The target is heme oxygenase from Aurantimonadaceae.

Target sequence: MNETAAFTTKTISPERQGRIPDDLRTYLRAHTAESHGRLDRRFEAIESRPSLADYHRFILMNLVAYRALSSFFEAPARGRAALSVAIEGNRARLERDASGMDLACAGETAFALDPFGPPETVGLAYVLDGSKLGARFIHRRLEKAGLFAHGQGAAQRYLAGAFVGDEPLAAAAGEPLADGEAPKQRALQAALATFGLFERSLDIAERAHERTMPAR

Starting minibinder: SSEEELDKLEEKVEDLLKNIKDMSDDEIVDAVNDILEELDVSDDDFEAIEEAVADSLEKLPREAAIEVIKQQLDYIWYWIQRKKGEKEDE

Computed backbone of the complex, before any changes:
């Protein structure tokens, strides 16, 4: 208990390695700020004037993105990744929400990371966990605006699944990352690719939404 | 907030991110709320973060709660950057 307890209390075991190391988090945050800002600005109207149209765009963006993520994780080498369960769950919620609101989007985009290993898992999880927080802010605003009241037609399964109480996707991130700049750069490239996926997915969603809504 | 005030807030966020694992639950809540009070954010955003911090500390194992709260702090950090960008555009 003596020496062993001291080493145990100082180092590794209690910190189960499903979280992002602090220096990597700082690195990812700083180097993805522009991507985050671009995406946030595409939805800034929800902050003051939430609308069903903005909610539809948000759901379709996520649907397109999560379809691409699900396809990426279908490959046999990746099908057991801890993230694949969470991604498929969110895709299913988004499919039901879109169907329940009579929204459809046939547009697709690809998502690929090569290589795909522990650094890429961390970068991907970082962005997906952040998007769950964004979903919570959107949910609160739409709820206060009454868009989830009966007869309004808005479905909220994806947003409800983004609530606190679920462990972060970072718990599914790979265990140890090697020290050095190369793992950090791989994680960053995966995070940037994931933001790029959401940006492309939003463009696709907006084109699909325009085609399914009366133009006038 | 002035640019100097935003720089101080950014430092507070970064210090909290660095030290959070060694803080008590009450210290974490107080530190987050102090930062939010100095930011000119909407009441909805303030309440959303306040709820997330409290719920996480109540409902999750401590290590998971800290991770969720770190994600909240990253979001606050992005808000600070946005406010700095708004001042530069003027």
């Amino acid at each position: 208990m003596n020496e062993t307890a001291a080493f145990t209390t100082k180092t590794i075991s209690p910190e189960r390695q499903g979280r992002i190391p602090d220096d990597l988090r700082t690195y990812l945050r700083a180097h993805t700020a522009e991507s985050h800002g671009r995406l946030d600005r595409r939805f800034e109207a929800i902050e003051s004037r939430p609308s069903l149209a903005d909610y539809h765009r948000f759901i379709l963006m996520n649907l397109v993105a999560y379809r691409a993520l699900s396809s990426f994780f279908e490959a046999p080498a990746r099908g057991r990744a801890a993230l694949s369960v969470a991604i498929e769950g969110n895709r299913a919620r988004l499919e039901r929400d879109a169907s329940g609101m009579d929204l459809a989007c046939a547009g697709e985009t690809a998502f690929a990371l090569d290589p795909f290993g522990p650094p890429e898992t961390v970068g991907l999880a970082y962005v997906l966990d952040g998007s769950k927080l964004g979903a919570r802010f959107i949910h609160r605003r739409l709820e206060k605006a009454g868009l989830f009241a009966h007869g309004q037609g808005a479905a909220q399964r994806y947003l409800a699944g983004a609530f606190v109480g679920d462990e972060p996707l970072a718990a599914a991130a790979g265990e140890p990352l090697a020290d050095g700049e190369a793992p950090k750069q791989r994680a960053l490239q995966a995070a940037l690719a994931t933001f790029g996926l959401f940006e492309r997915s939003l463009d696709i969603a907006e084109r699909a939404h325009e085609r399914t809504m009366p133009a006038r | 907030s002035s640019e100097e005030e935003l720089d101080k807030l950014e430092e507070k966020v970064e210090d909290l991110l660095k030290n959070i694992k060694d803080m008590s639950d009450d210290e974490i809540v107080d530190a987050v709320n102090d930062i939010l009070e100095e930011l000119d954010v909407s009441d909805d955003d303030f309440e959303a973060i306040e709820e997330a911090v409290a719920d996480s500390l109540e409902k999750l194992p401590r290590e998971a709660a800290i991770e969720v709260i770190k994600q909240q702090l990253d979001y606050i950090w992005y808000w600070i950057q946005r406010k700095k960008g708004e001042k530069e555009d003027e």

All structures and effects on binding described here are computed predictions, not laboratory measurements.

## Variant 1: positions 51 and 70

What happens when the binder takes E51K and K70R together?

Result: The pair is disfavored by the calculation and is dropped. In binder helix 3, Glu51 forms a salt bridge with target Arg140, whereas Lys51 finds no steady partner. In helix 4, Arg70 behaves like Lys70, pairing with target Asp22 and lying against Arg25. The charge reversal at 51 is a plausible cause, but neither mutation is tested alone.

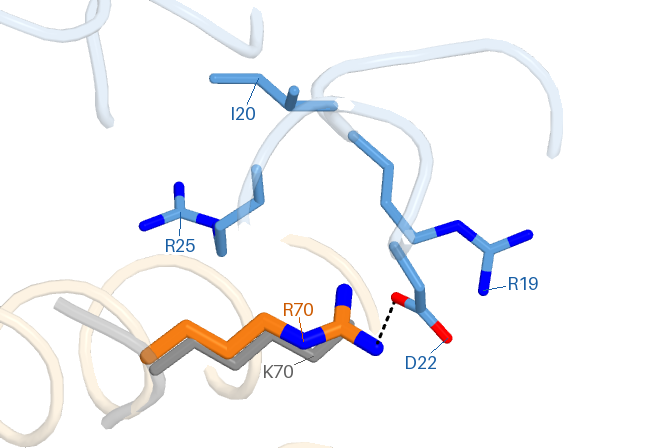
K70R near target Arg19, Asp22 and Arg25, with the old side chain gray, the new one orange and target residues blue. These views use one predicted model apiece and draw its polar contacts as dashes; the text follows the consensus of the predictions, so the two can differ.

## Variant 2: position 67

How does E67L, in binder helix 4, compare with the starting design?

Result: It is predicted to be neutral and is not kept. Glu67 bridges to target Arg25 and rests on Arg19 and Pro168. Leucine instead nestles against target Ile20, Pro168, Ala170 and Ala171, so nonpolar contact may offset the lost charge pair.

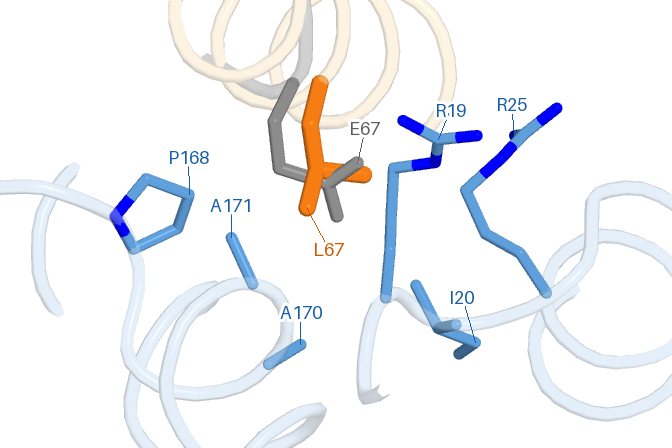
E67L among target Arg19, Ile20, Arg25, Pro168, Ala170 and Ala171.

## Variant 3: position 60

What does L60F do in the loop before binder helix 4?

Result: The variant ranks about level, so Leu60 stays. Leucine touches target Gly165, and the phenyl ring extends the contact to Asp166 and Glu167. This acidic loop probably offers little reward for more hydrophobic surface.

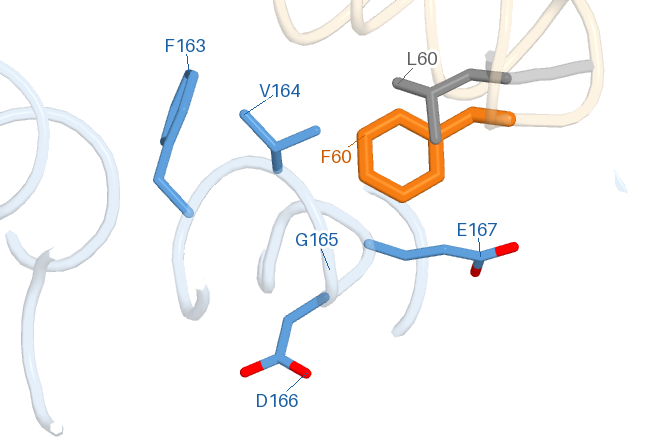
L60F beside the target stretch from Phe163 to Glu167.

## Variant 4: position 14

Does shortening an acidic side chain in binder helix 1, with E14D, matter?

Result: The variant is predicted to bind better and becomes the best design so far. Glu14 only grazes target Arg29, while Asp14 forms a salt bridge with it. The shorter side chain seems to place its carboxylate more suitably. Binder Tyr75 also gains contact with target Gly134.

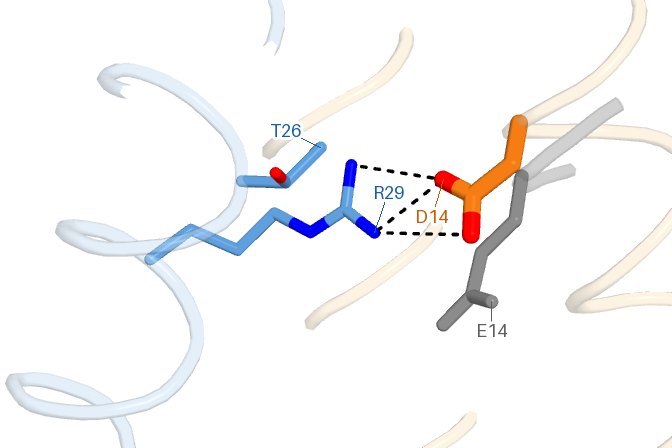
E14D next to target Thr26 and Arg29.

## Variant 5: positions 75 and 77

What follows from Y75I and W77L, both in binder helix 4?

Result: The pair is predicted to be strongly deleterious and is discarded. Tyr75 lies against target His36, Leu133, Gly134 and Phe137, and Trp77 covers Arg29, Ala30 and Ala33. With both rings replaced, the binder can no longer be placed reliably on the target. Smaller aliphatic groups may leave these surfaces uncovered, though each mutation's share is unknown.

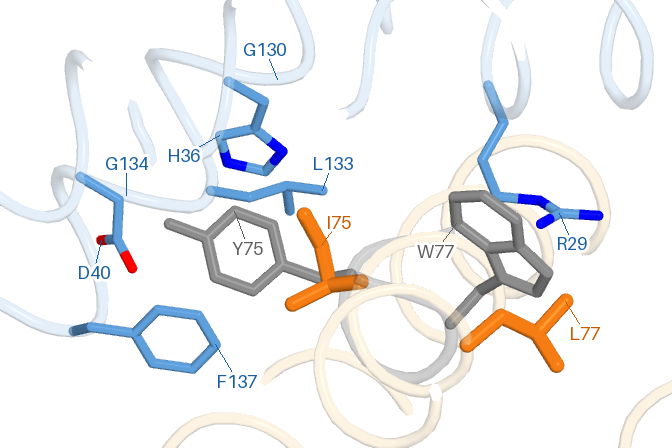
Y75I and W77L with target Arg29, His36, Leu133, Gly134 and Phe137.

## Variant 6: position 14

How does the binder respond to D14S?

Result: It ranks lower than the best design so far, and Asp14 is retained. Serine makes no lasting target contact where aspartate pairs with target Arg29. This supports the idea that a well-placed negative charge matters here, beyond simply having a short side chain.

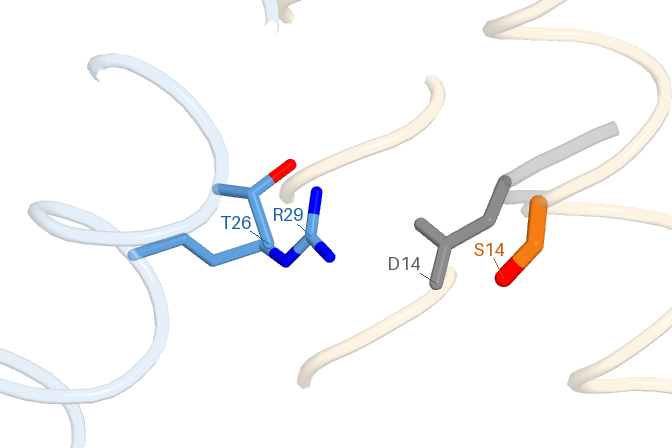
D14S near target Thr26 and Arg29.

## Variant 7: position 77

What is the effect of W77Y in the binder?

Result: The calculation strongly disfavors it, so Trp77 remains. Tyrosine still meets target Arg29 but loses the contacts tryptophan makes with Ala30 and Ala33. Alanines leave a shallow, nonpolar patch on a helix, which a broad indole probably covers better than a single ring.

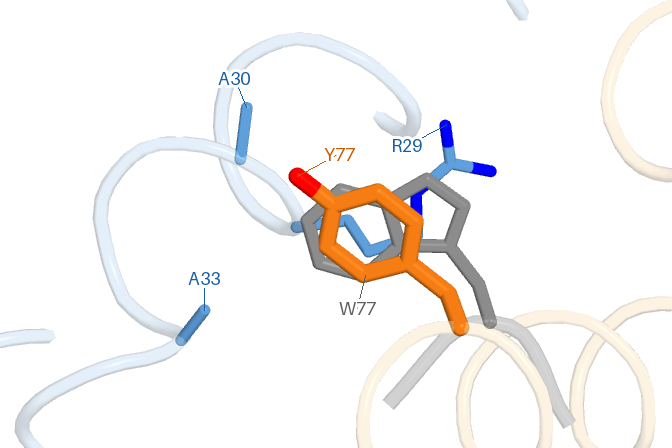
W77Y facing target Arg29, Ala30 and Ala33.

## Variant 8: position 77

And what about W77F, which gives the binder a ring without a hydroxyl?

Result: This variant is predicted to bind much worse and is set aside. Like tyrosine, phenylalanine keeps only target Arg29 and misses both alanines. The shared loss suggests that the size and shape of the ring matter more than tyrosine's hydroxyl.

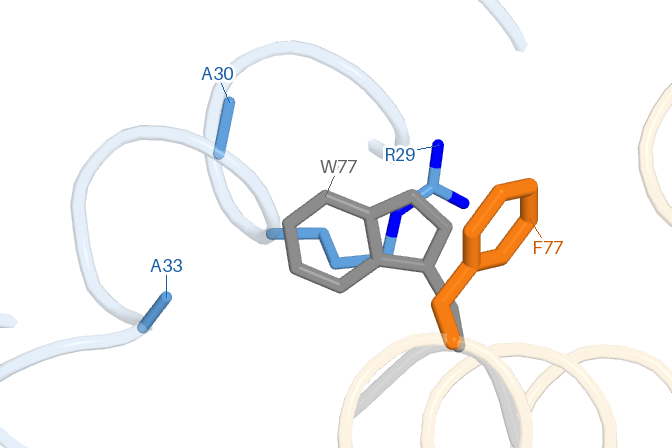
W77F alongside target Arg29, Ala30 and Ala33.

## Variant 9: position 67

What does reversing a binder charge with E67K do?

Result: It ranks far lower, and Glu67 stays. The salt bridge to target Arg25 and the contact with Pro168 disappear, leaving lysine against Arg19. Since leucine also gives up the bridge and is tolerated, the likely trouble is a positive charge near target arginines, with no nonpolar packing to compensate.

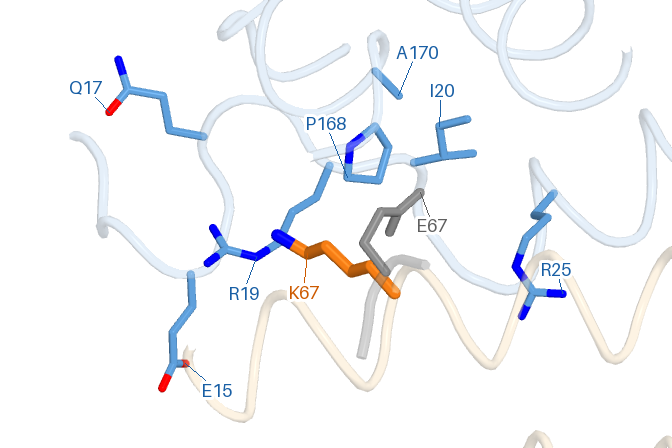
E67K near target Arg19, Ile20, Arg25 and Pro168.

## Variant 10: position 17

How does L17Q, in binder helix 1, fare?

Result: It is predicted to be beneficial and joins Asp14 in the best design so far. Leu17 rests on target Arg25. Glutamine keeps that contact, reaches Asp22 and forms a hydrogen bond with Thr26. An amide appears to suit this polar surface better than a hydrocarbon side chain.

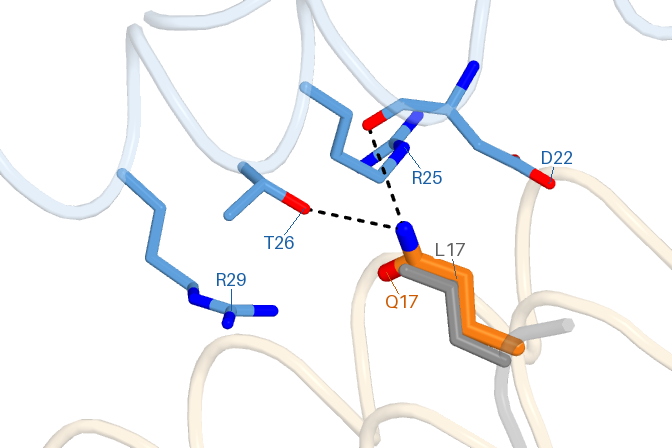
L17Q with target Asp22, Arg25, Thr26 and Arg29.

## Variant 11: positions 48 and 68

What comes of combining A48V in binder helix 3 with V68S in helix 4?

Result: The calculation favors the pair, and both mutations are carried forward. Ala48 touches only target Phe137, while valine also reaches Arg136 and Arg140. Ser68 largely gives up the contact Val68 makes with target Pro168. Elsewhere, binder Gln17 gains a hydrogen bond to target Arg29, and binder Gln71 loses one to target Asp129. Fuller packing around Phe137 may explain the gain, but neither mutation can be credited alone.

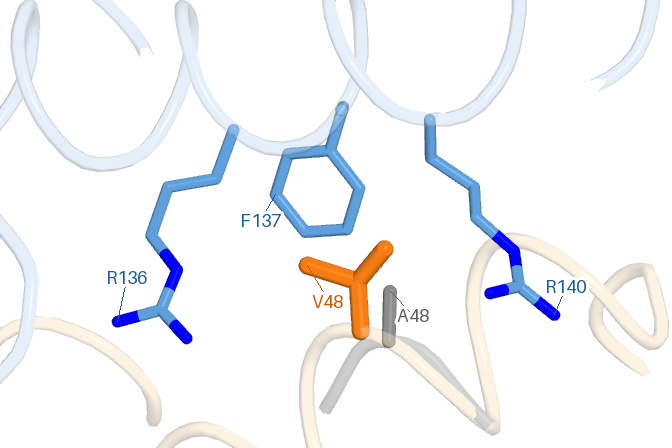
A48V against target Arg136, Phe137 and Arg140.

## Variant 12: position 77

What happens with a small polar residue in the binder, as in W77S?

Result: The mutation is predicted to be deleterious and is not adopted. Serine forms a hydrogen bond with target Arg29 but abandons Ala30 and Ala33, as the single rings do. Binder Gln71 also loses its hydrogen bonds to target Arg25 and the Tyr126 backbone. The new polar contact apparently cannot replace the indole's coverage.

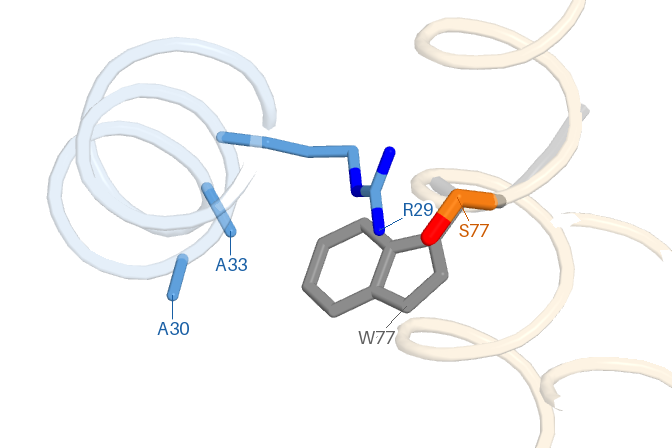
W77S opposite target Arg29, Ala30 and Ala33.

## Variant 13: position 75

How does enlarging a binder ring with Y75W affect the ranking?

Result: It is predicted to be neutral, so Tyr75 is kept. Tryptophan preserves the contacts with target His36, Leu133, Gly134 and Phe137 and adds a hydrogen bond to the Gly130 backbone. The site seems to accept either ring, and the contacts do not reveal why the extra bond brings no advantage.

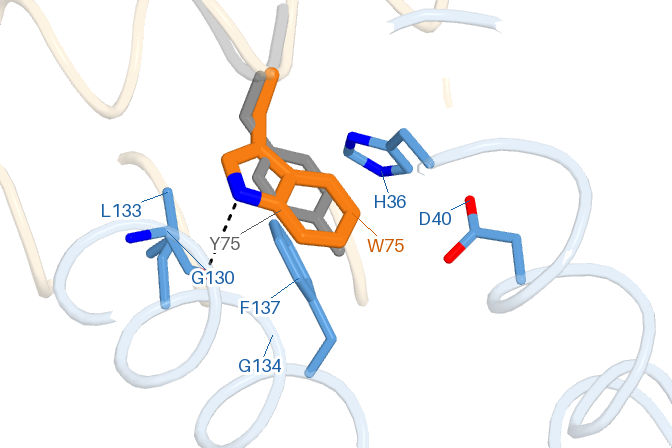
Y75W among target His36, Gly130, Leu133, Gly134 and Phe137.

## Variant 14: position 51

What does removing a binder charge with E51Q change?

Result: The ranking is essentially unchanged, and Glu51 stays. In the best design so far, this glutamate only brushes target Arg136 and Arg140, and glutamine just grazes Arg136. With the starting salt bridge already gone, there is probably little to lose.

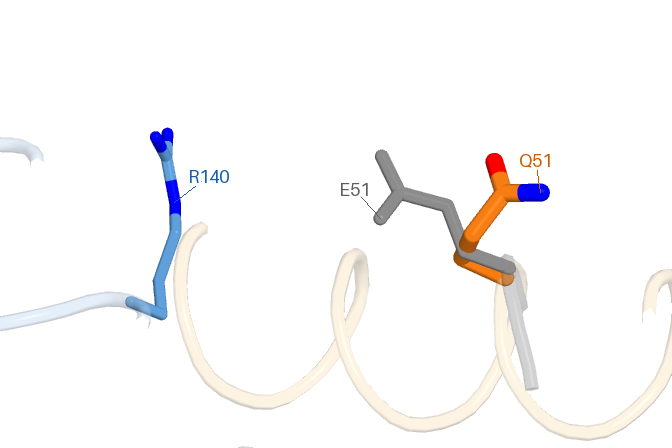
E51Q near target Arg140.

## Variant 15: position 48

How does the binder fare with V48Y?

Result: The variant ranks lower, and Val48 is retained. Tyrosine meets the same target residues as valine: Arg136, Phe137 and Arg140. However, binder Asp44 loses its packing against target Arg140, and binder Leu60 comes away from target Gly165 and Glu167. The bulky ring may nudge the binder out of its seat.

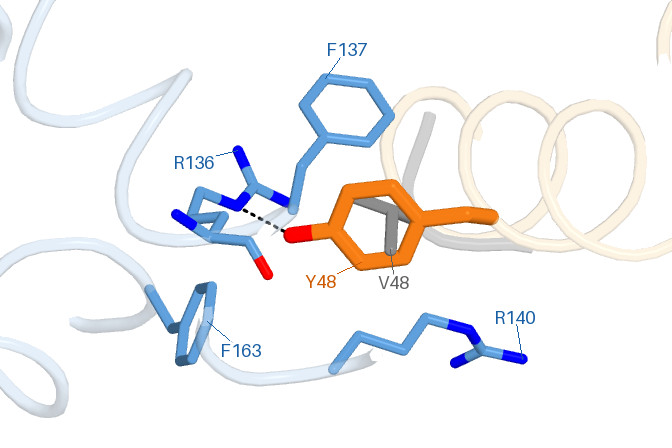
V48Y beside target Arg136, Phe137, Arg140 and Phe163.

## The overall best design

Variant 11 is the best overall, carrying E14D, L17Q, A48V and V68S. It ranks far higher than the starting design, and its interface is predicted with confidence.

Final sequence: SSEEELDKLEEKVDDLQKNIKDMSDDEIVDAVNDILEELDVSDDDFEVIEEAVADSLEKLPREAAIESIKQQLDYIWYWIQRKKGEKEDE

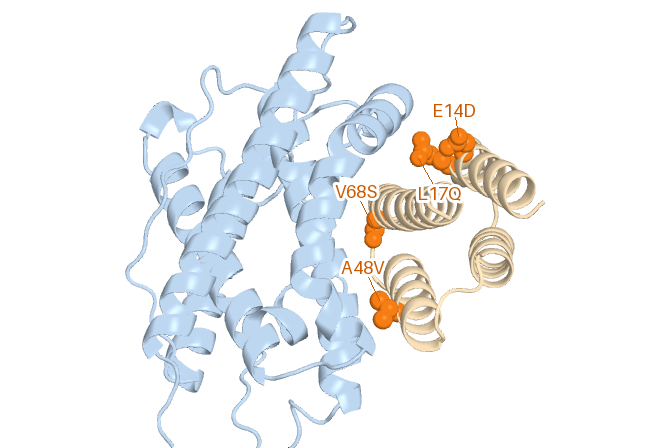
The final complex, with the target pale blue, the binder pale orange and side chains that differ from the start as orange spheres.

## What this target wants from a binder

The predictions favor aromatic packing from binder helix 4, flanked by acidic and polar groups. Binder position 77 calls for tryptophan across target Arg29, Ala30 and Ala33. Position 75 accepts tyrosine or tryptophan against target His36, Leu133 and Phe137. At position 48, compact valine, introduced together with Ser68, is preferred to tyrosine.

In helix 1, the predictions favor Asp14 opposite target Arg29 and Gln17 on the neighboring polar surface. Position 67 takes either glutamate, pairing with target Arg25, or leucine, packing nearby. Other modelled contacts are untested by mutation: binder Asp74 bridges to target Arg25 and Arg29, and binder Asp44, Asp45 and Glu47 meet the basic patch of target Arg140, Arg141 and Lys144.

The changes to avoid, by these predictions, are shrinking Trp77, removing the charge at 14, placing lysine at 67, putting a bulky ring at 48 and combining E51K with K70R. Extra contacts alone, as with Phe60 or Trp75, need not improve predicted binding.